# Redesigning a minibinder against HesB

The binder covers a surface of the Fe-S cluster assembly protein HesB made up of an exposed strand edge, a hydrophobic patch bordered by acidic loops, and part of a helix.

Target sequence: MMQQLKSKIFLRDEAKAWLNRHNGGSEVIRVVPSYAPVGHQCYELYTAYDQTGENLGRVLFDSDGYWIYDGDDLNVIEQEQVAKFIINYVEVL

Starting binder, 93 residues: LKKYKETIKIYGVDDLEGKKILEIIKKEVEKFKKDLEKVKSEEEYEEVHKKLFKIRRKLGPNIFLGLGKNSVTAMFRPKNNPDARLEVTLRRQ

The two are predicted to dock like this:
């Protein structure tokens, strides 16, 4: 279960995720590791526009792997999609 | 007068279980709405996040929480039914 994944860093570098949106469409978003207190993780979320994109909020993880969403732009299903992408991320070697 | 729109969506959750879980979730969501309304600084906002993680741990792995400057969201996922969920959103208008 996800709360048993403590100590694991999910993403070390930016990654792109496919997100199914509430309007029926889908889009690619950028998931960007950012500063977090020791033992926690923070991933900022952006639309995948050309240069900067729009900030969609962030997903925070505590030391036990519980996550919360900080933002106003994603509904709960979209939040879950992003969190699962992060938790299940497999780096290509 | 409160200027929040409440949205509740229930998919595949048993009526009795859904009513019980909804009561718990709505109580917690209302508390965080009140906390959010009192925030005046980034430090106070960070304290709300710490409180959110504490409640997230207390409620267990089947309840998910999100919080933004203008919204509070929650979702319940019953065990053993991946298509079932209960969603609650309070969004500032």
């Amino acid at each position: 279960m996800m709360q048993q994944l403590k100590s694991k860093i999910f993403l070390r570098d930016e990654a792109k995720a496919w997100l199914n949106r509430h309007n029926g469409g889908s889009e690619v978003i950028r998931v960007v590791p950012s500063y977090a207190p020791v033992g926690h993780q923070c991933y900022e979320l952006y639309t995948a526009y050309d240069q900067t994109g729009e900030n969609l909020g962030r997903v925070l993880f505590d030391s036990d792997g519980y996550w919360i969403y900080d933002g106003d732009d994603l509904n709960v299903i979209e939040q879950e999609q992003v969190a699962k992408f992060i938790i299940n991320y497999v780096e290509v070697l | 007068l409160k200027k929040y729109k409440e949205t509740i969506k229930i998919y595949g959750v048993d009526d009795l279980e859904g009513k019980k879980i909804l009561e718990i979730i709505k109580k917690e969501v209302e508390k965080f709405k009140k906390d959010l309304e009192k925030v005046k600084s980034e430090e106070e906002y960070e304290e709300v996040h710490k409180k959110l993680f504490k409640i997230r741990r207390k409620l267990g792995p089947n309840i998910f929480l999100g919080l933004g400057k203008n919204s509070v969201t929650a979702m319940f996922r019953p065990k053993n039914n991946p298509d079932a969920r209960l969603e609650v959103t309070l969004r500032r208008q």

All structures are predicted, and the effect of each change on binding is judged by computation rather than experiment. Target residues are labelled HesB; all others belong to the binder.

At the start, the binder's second helix sets H49 and F53 against HesB L60 and I68, while its second strand pairs with the backbone of HesB Y69 and G71. The following loop and strands reach HesB D72 and the helix carrying HesB V76, I77 and E80. Each trial modifies the working design, the best so far, and is compared with it. Only improvements are kept.

## Trial 1: R57L and A74V

R57L with A74V is predicted to be strongly deleterious. The model cannot place this variant reliably. Leucine cannot reproduce the salt bridges from R57 to HesB D62 and D64, a plausible cost, although the added bulk at position 74, near HesB V76, may also contribute.

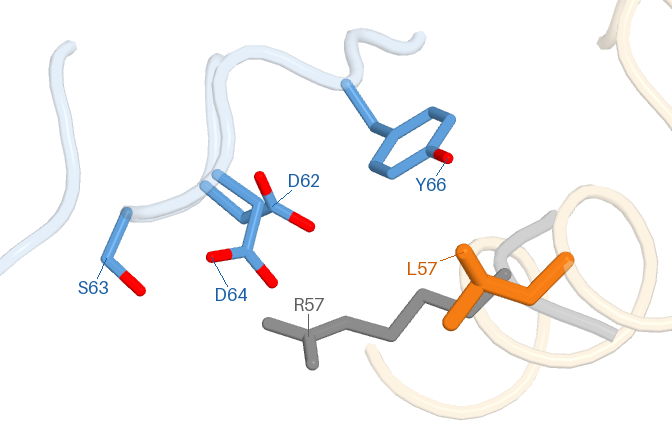
R57L near HesB D62, D64 and Y66, with the old side chain gray, the new one orange and target residues blue. Only one of the repeated predictions is pictured each time, with dashes for its possible hydrogen bonds; the text follows the consensus of the predictions, so the two can differ.

## Trial 2: R56V and M75K

R56V and M75K give a far poorer predicted binder, with no dependable docking geometry. R56 lies against HesB Y66, and M75 against HesB V76 and E80. Valine has less reach and suits helices poorly, while lysine would bring charge onto a partly nonpolar surface.

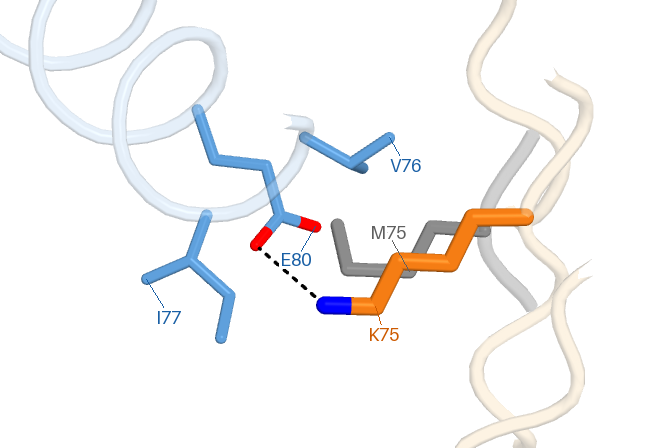
M75K beside HesB V76, I77 and E80.

## Trial 3: F64M and L65F

F64M with L65F is predicted to be beneficial, and both enter the working design. On the second strand, position 64 still touches HesB W67, and position 65 keeps its backbone hydrogen bond to HesB Y69. M75 newly reaches HesB I77, suggesting an adjusted fit that neither mutation can claim alone.

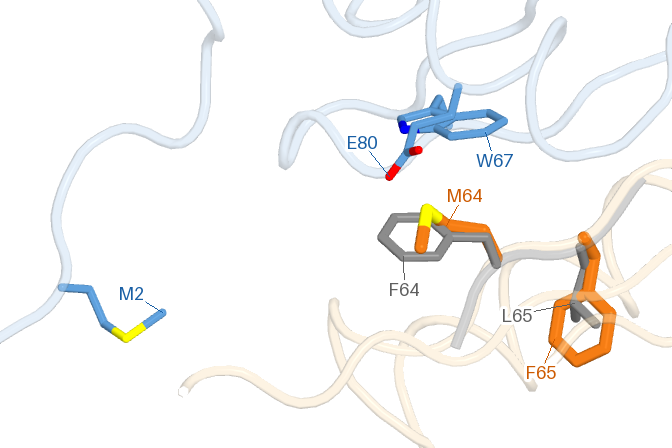
F64M and L65F with HesB M2, W67 and E80.

## Trial 4: F53H and R56L

With F53H and R56L, the design is much less likely to bind, by the model, and its placement is uncertain. F53 covers HesB L60, F61, D62, W67 and I68, a largely hydrophobic patch that probably suits polar histidine poorly. Leucine also cannot replace the hydrogen bond from R56 to the HesB W67 backbone.

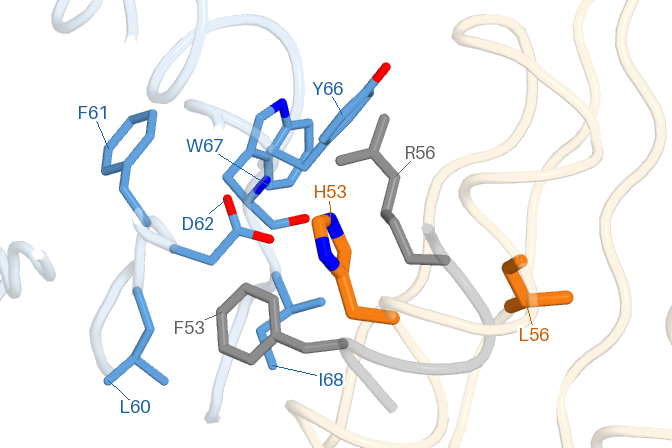
F53H and R56L facing HesB L60, Y66, W67 and I68.

## Trial 5: F53M and M64P

The predicted effect of F53M with M64P is severely deleterious, and no credible complex emerges. Methionine keeps position 53 hydrophobic, though without a ring. Proline replaces a residue resting on HesB W67 and constrains the backbone, which could distort the pairing strand.

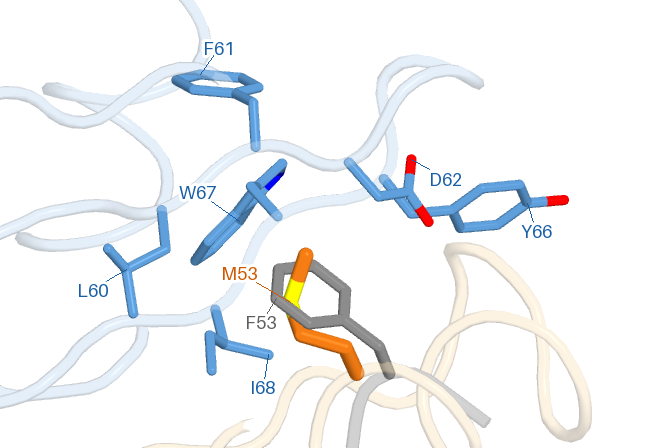
F53M among HesB L60, F61, W67 and I68.

## Trial 6: H49L and L67I

H49L and L67I make a better predicted binder, and both are kept. Position 49 trades HesB L60 for HesB V38 while retaining HesB I68 and D70, and I67 preserves the strand pairing. E46, K50 and F53 now also meet HesB V38, so the pair may help by covering this hydrophobic loop residue.

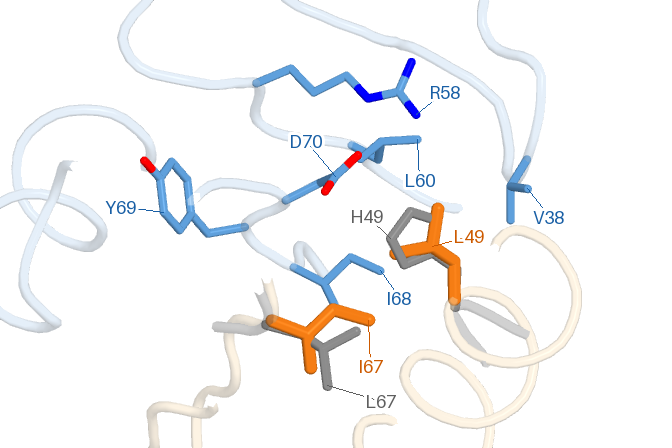
H49L and L67I with HesB V38, L60, I68, Y69 and D70.

## Trial 7: F53M and N62H

F53M with N62H is predicted to be roughly neutral, so the working design stands. M53 holds HesB L60, F61, D62 and I68 but releases HesB V38, G39 and W67. Loop position 62 has no persistent contact either way. This tolerance of methionine points toward proline as the problem in trial 5, though the background differs.

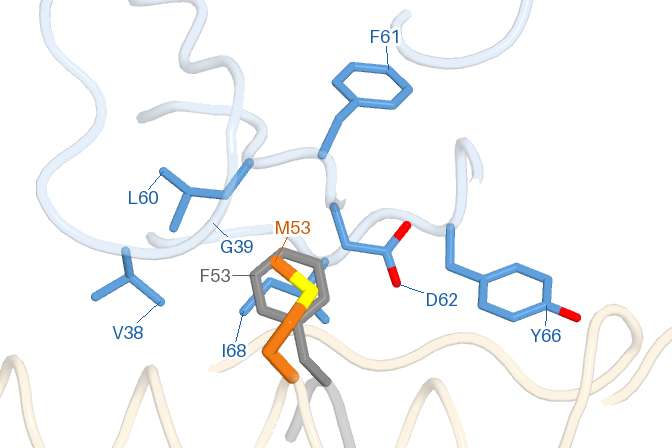
F53M near HesB V38, G39, L60 and I68.

## Trial 8: R56L and E87Q

R56L plus E87Q makes binding far less likely, by the model, leaving the complex unresolved. R56 both contacts HesB Y66 and hydrogen-bonds to the HesB W67 backbone, while E87 rests on HesB V76. Another setback on replacing R56 suggests that its reach and polar tip matter, although it never changes alone.

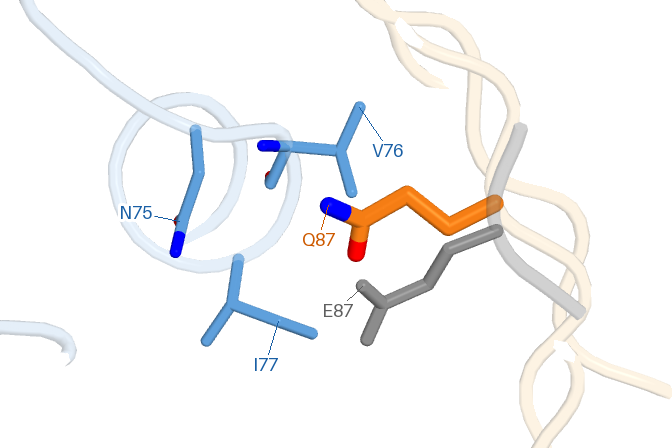
E87Q, overlaid on the earlier design's pose, beside HesB N75, V76 and I77.

## Trial 9: Y45Q and R77Y

A much poorer predicted binder results from Y45Q and R77Y, with no trustworthy placement. Y45 leans on and hydrogen-bonds to HesB D70, and R77 forms a salt bridge with HesB E80. Glutamine lacks the ring and tyrosine lacks the charge, so either mutation could be responsible.

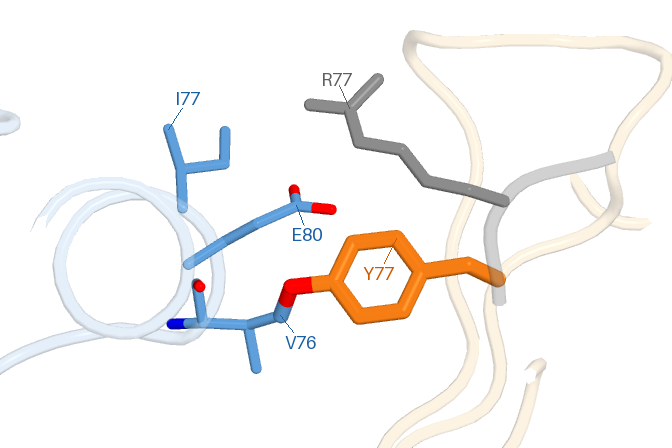
R77Y near HesB V76, I77 and E80.

## Trial 10: E46S and R91H

E46S with R91H is predicted to be highly deleterious, and the model settles on no reliable arrangement. E46 touches HesB V38, while R91, on the fourth strand, hydrogen-bonds to the HesB D72 backbone. Both replacements may be too short to reach those partners.

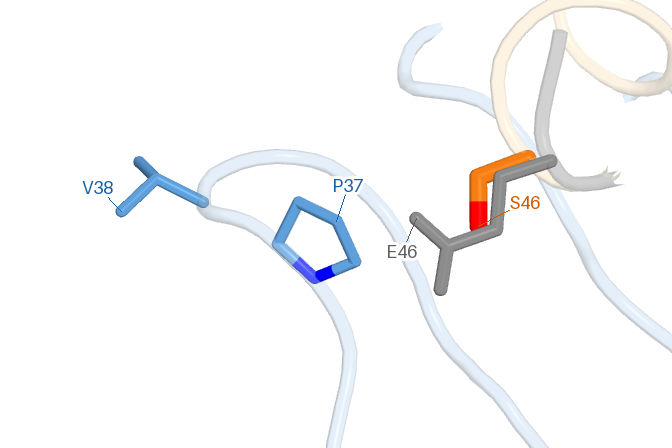
E46S beside HesB P37 and V38.

## Trial 11: Y45R and N70D

Y45R and N70D yield a poorer predicted binder. R45 gains a salt bridge with HesB D70 but sits near the positive HesB R58. The binder's new D70 loses the backbone hydrogen bond to HesB D72, and E46 and L49 leave HesB V38. These costs appear to outweigh the added salt bridges, including those from E42 and E46 to HesB R58.

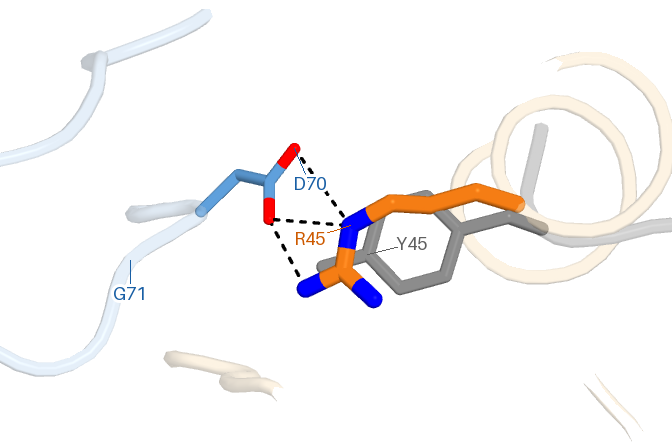
Y45R next to HesB D70 and G71.

## Trial 12: E46Y and E87S

By the model, E46Y with E87S is far less likely to bind. Y46 lies on HesB P37 and L60 instead of HesB V38, which L49 and K50 also abandon. S87 no longer holds HesB V76. Losing coverage of either valine could account for the decline.

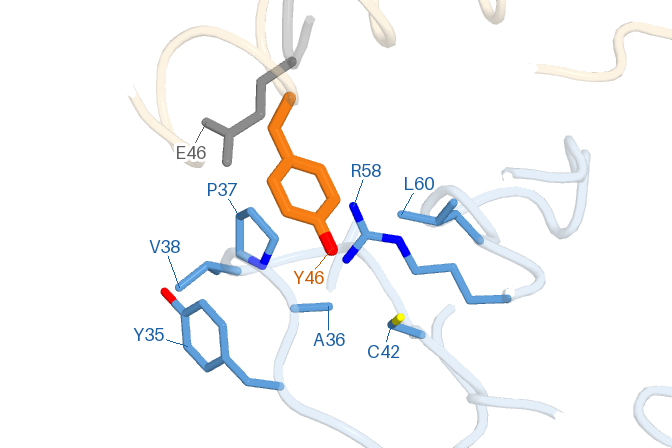
E46Y among HesB P37, V38, R58 and L60.

## Trial 13: L49N and I67Y

L49N and I67Y are together predicted to be very deleterious, with no convincing bound structure. Asparagine would put a polar group where leucine meets HesB V38 and I68. Tyrosine could in principle keep the backbone bonds to HesB Y69 and G71, but its bulk may disturb the pairing.

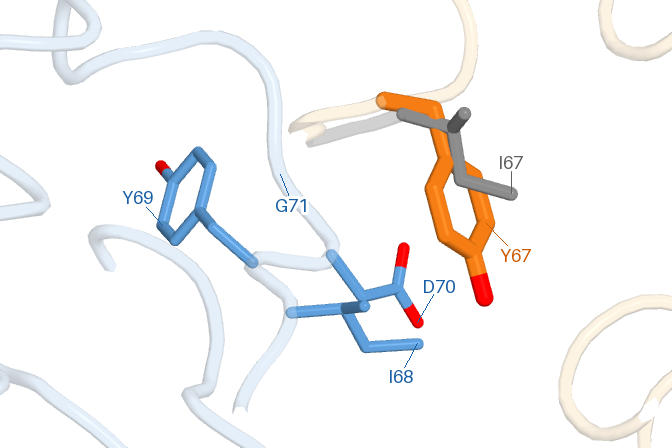
I67Y alongside HesB I68, Y69, D70 and G71.

## Trial 14: E46L and A74L

The E46L and A74L variant is a far poorer predicted binder, and its position on the target is unclear. E46 touches HesB V38, which leucine might seem to suit, and A74 only grazes HesB V76. These contacts do not explain the result.

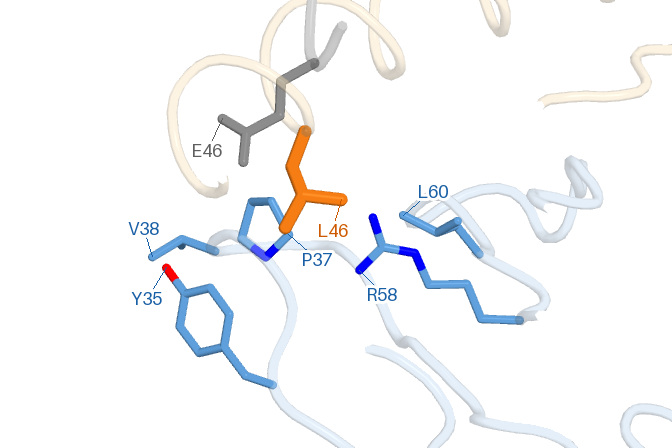
E46L near HesB P37, V38, R58 and L60.

## Trial 15: F53V and G68N

F53V with G68N leaves the design much less likely to bind, by the model. V53 contacts HesB D62, Y66 and I68 but gives up the rest of the patch, including HesB V38, L60 and F61. N68 adds a hydrogen bond to the HesB G71 backbone. Valine is probably too small, though replacing glycine may carry its own cost.

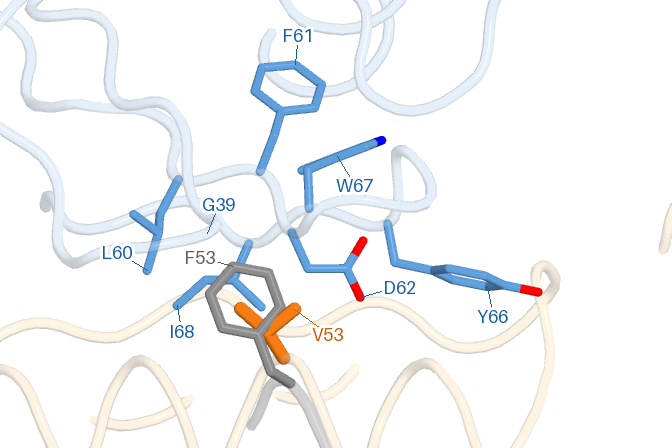
F53V facing HesB L60, F61, D62, Y66 and I68.

## Trial 16: N70R and E87I

The prediction for N70R with E87I is strongly deleterious. R70 loses the backbone hydrogen bond to HesB D72 despite its complementary charge, and I87 fails to hold HesB V76 despite being hydrophobic. E46 gains a salt bridge with HesB R58 but, along with L49 and K50, comes away from HesB V38.

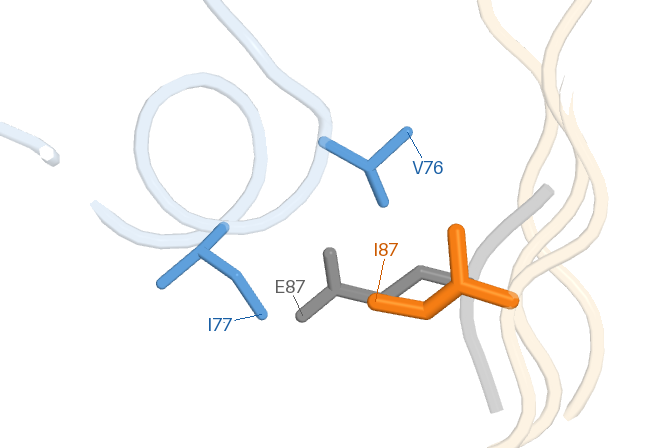
E87I beside HesB V76 and I77.

## Trial 17: F65L and I67M

F65L with I67M is predicted to be about neutral and is not kept. The hydrogen bonds to HesB Y69 and G71 survive, and G68 adds one to HesB G71. Because this pairing uses the backbone, it can plausibly accommodate modest hydrophobic exchanges.

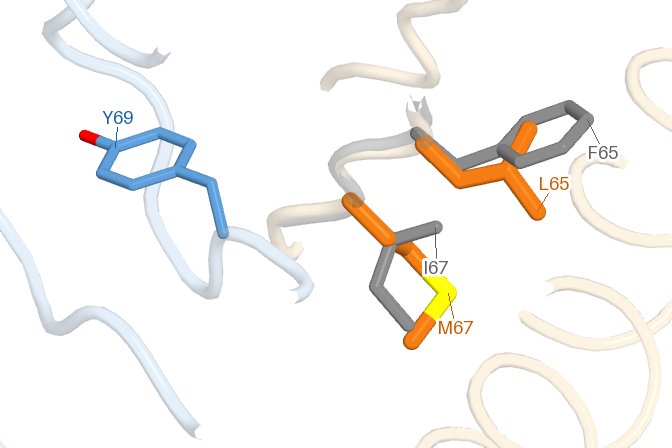
F65L and I67M beside HesB Y69.

## Trial 18: F65L and K69R

F65L with K69R is more likely to bind, by the model, and becomes the working design. L65 and R69 keep the backbone hydrogen bonds to HesB Y69 and D72, respectively, while R56 gains contact with HesB I68 and L49 loses it. Comparison with trial 17 hints that K69R helps, but the contacts offer no clear reason.

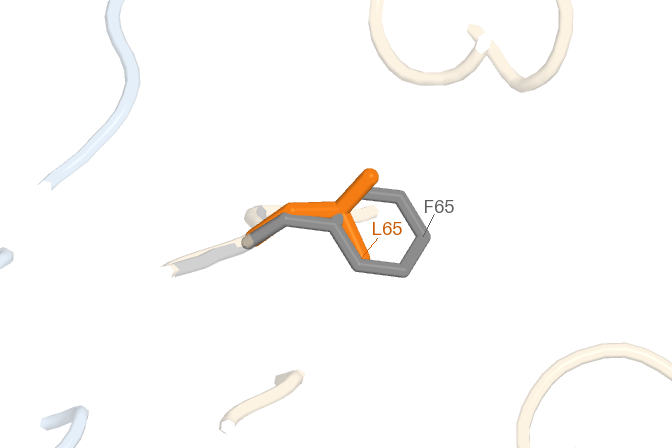
F65L, with no target residue close enough to draw.

## Trial 19: N70Q and R85L

N70Q with R85L is predicted to be deleterious and is dropped. Q70 retains the backbone hydrogen bond to HesB D72, but L85 only brushes HesB I77, where R85 makes full contact. M75 also leaves HesB I77, T73 leaves HesB V76, and L65 loses its bond to HesB Y69, suggesting a looser fit across the sheet.

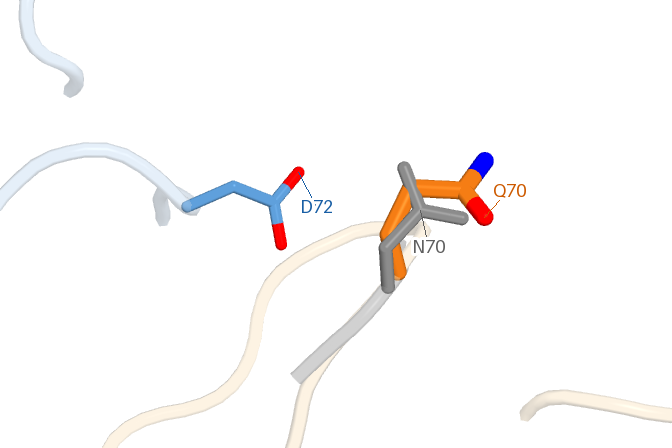
N70Q next to HesB D72.

## What HesB wants from a binder

The best design comes from trial 18 and is a far better predicted binder than the start. It carries H49L, F64M, L67I and K69R, with position 65 back at leucine.

Final binder: LKKYKETIKIYGVDDLEGKKILEIIKKEVEKFKKDLEKVKSEEEYEEVLKKLFKIRRKLGPNIMLGIGRNSVTAMFRPKNNPDARLEVTLRRQ

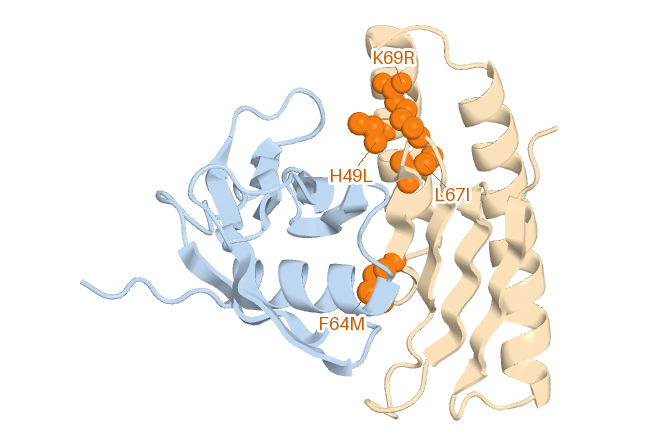
The final complex, with HesB pale blue, the binder pale orange and side chains that differ from the start as orange spheres.

Because mutations come in pairs, individual preferences are inferred. On the binder's helix, the predictions favor a large hydrophobic residue at 53, phenylalanine or possibly methionine, over HesB L60, F61 and I68. They also favor leucine at 49, which joins E46 and K50 around HesB V38. Polar partners flank this core: Y45 for HesB D70, R56 for the HesB W67 backbone, and R57 for HesB D62 and D64.

Along the sheet, the predictions favor intact backbone pairing with HesB Y69 and G71, with methionine at 64, leucine or phenylalanine at 65, and isoleucine or methionine at 67. R69, N70, S71 and R91 supply hydrogen bonds to HesB D72, and the long side chains of M75, R77, R85 and E87 cover the target helix.

The predictions argue against small or polar residues in the hydrophobic core, proline in the pairing strand, and shorter replacements for the interface arginines or for E87. Variants that uncover HesB V38 also fare poorly, even when they gain salt bridges.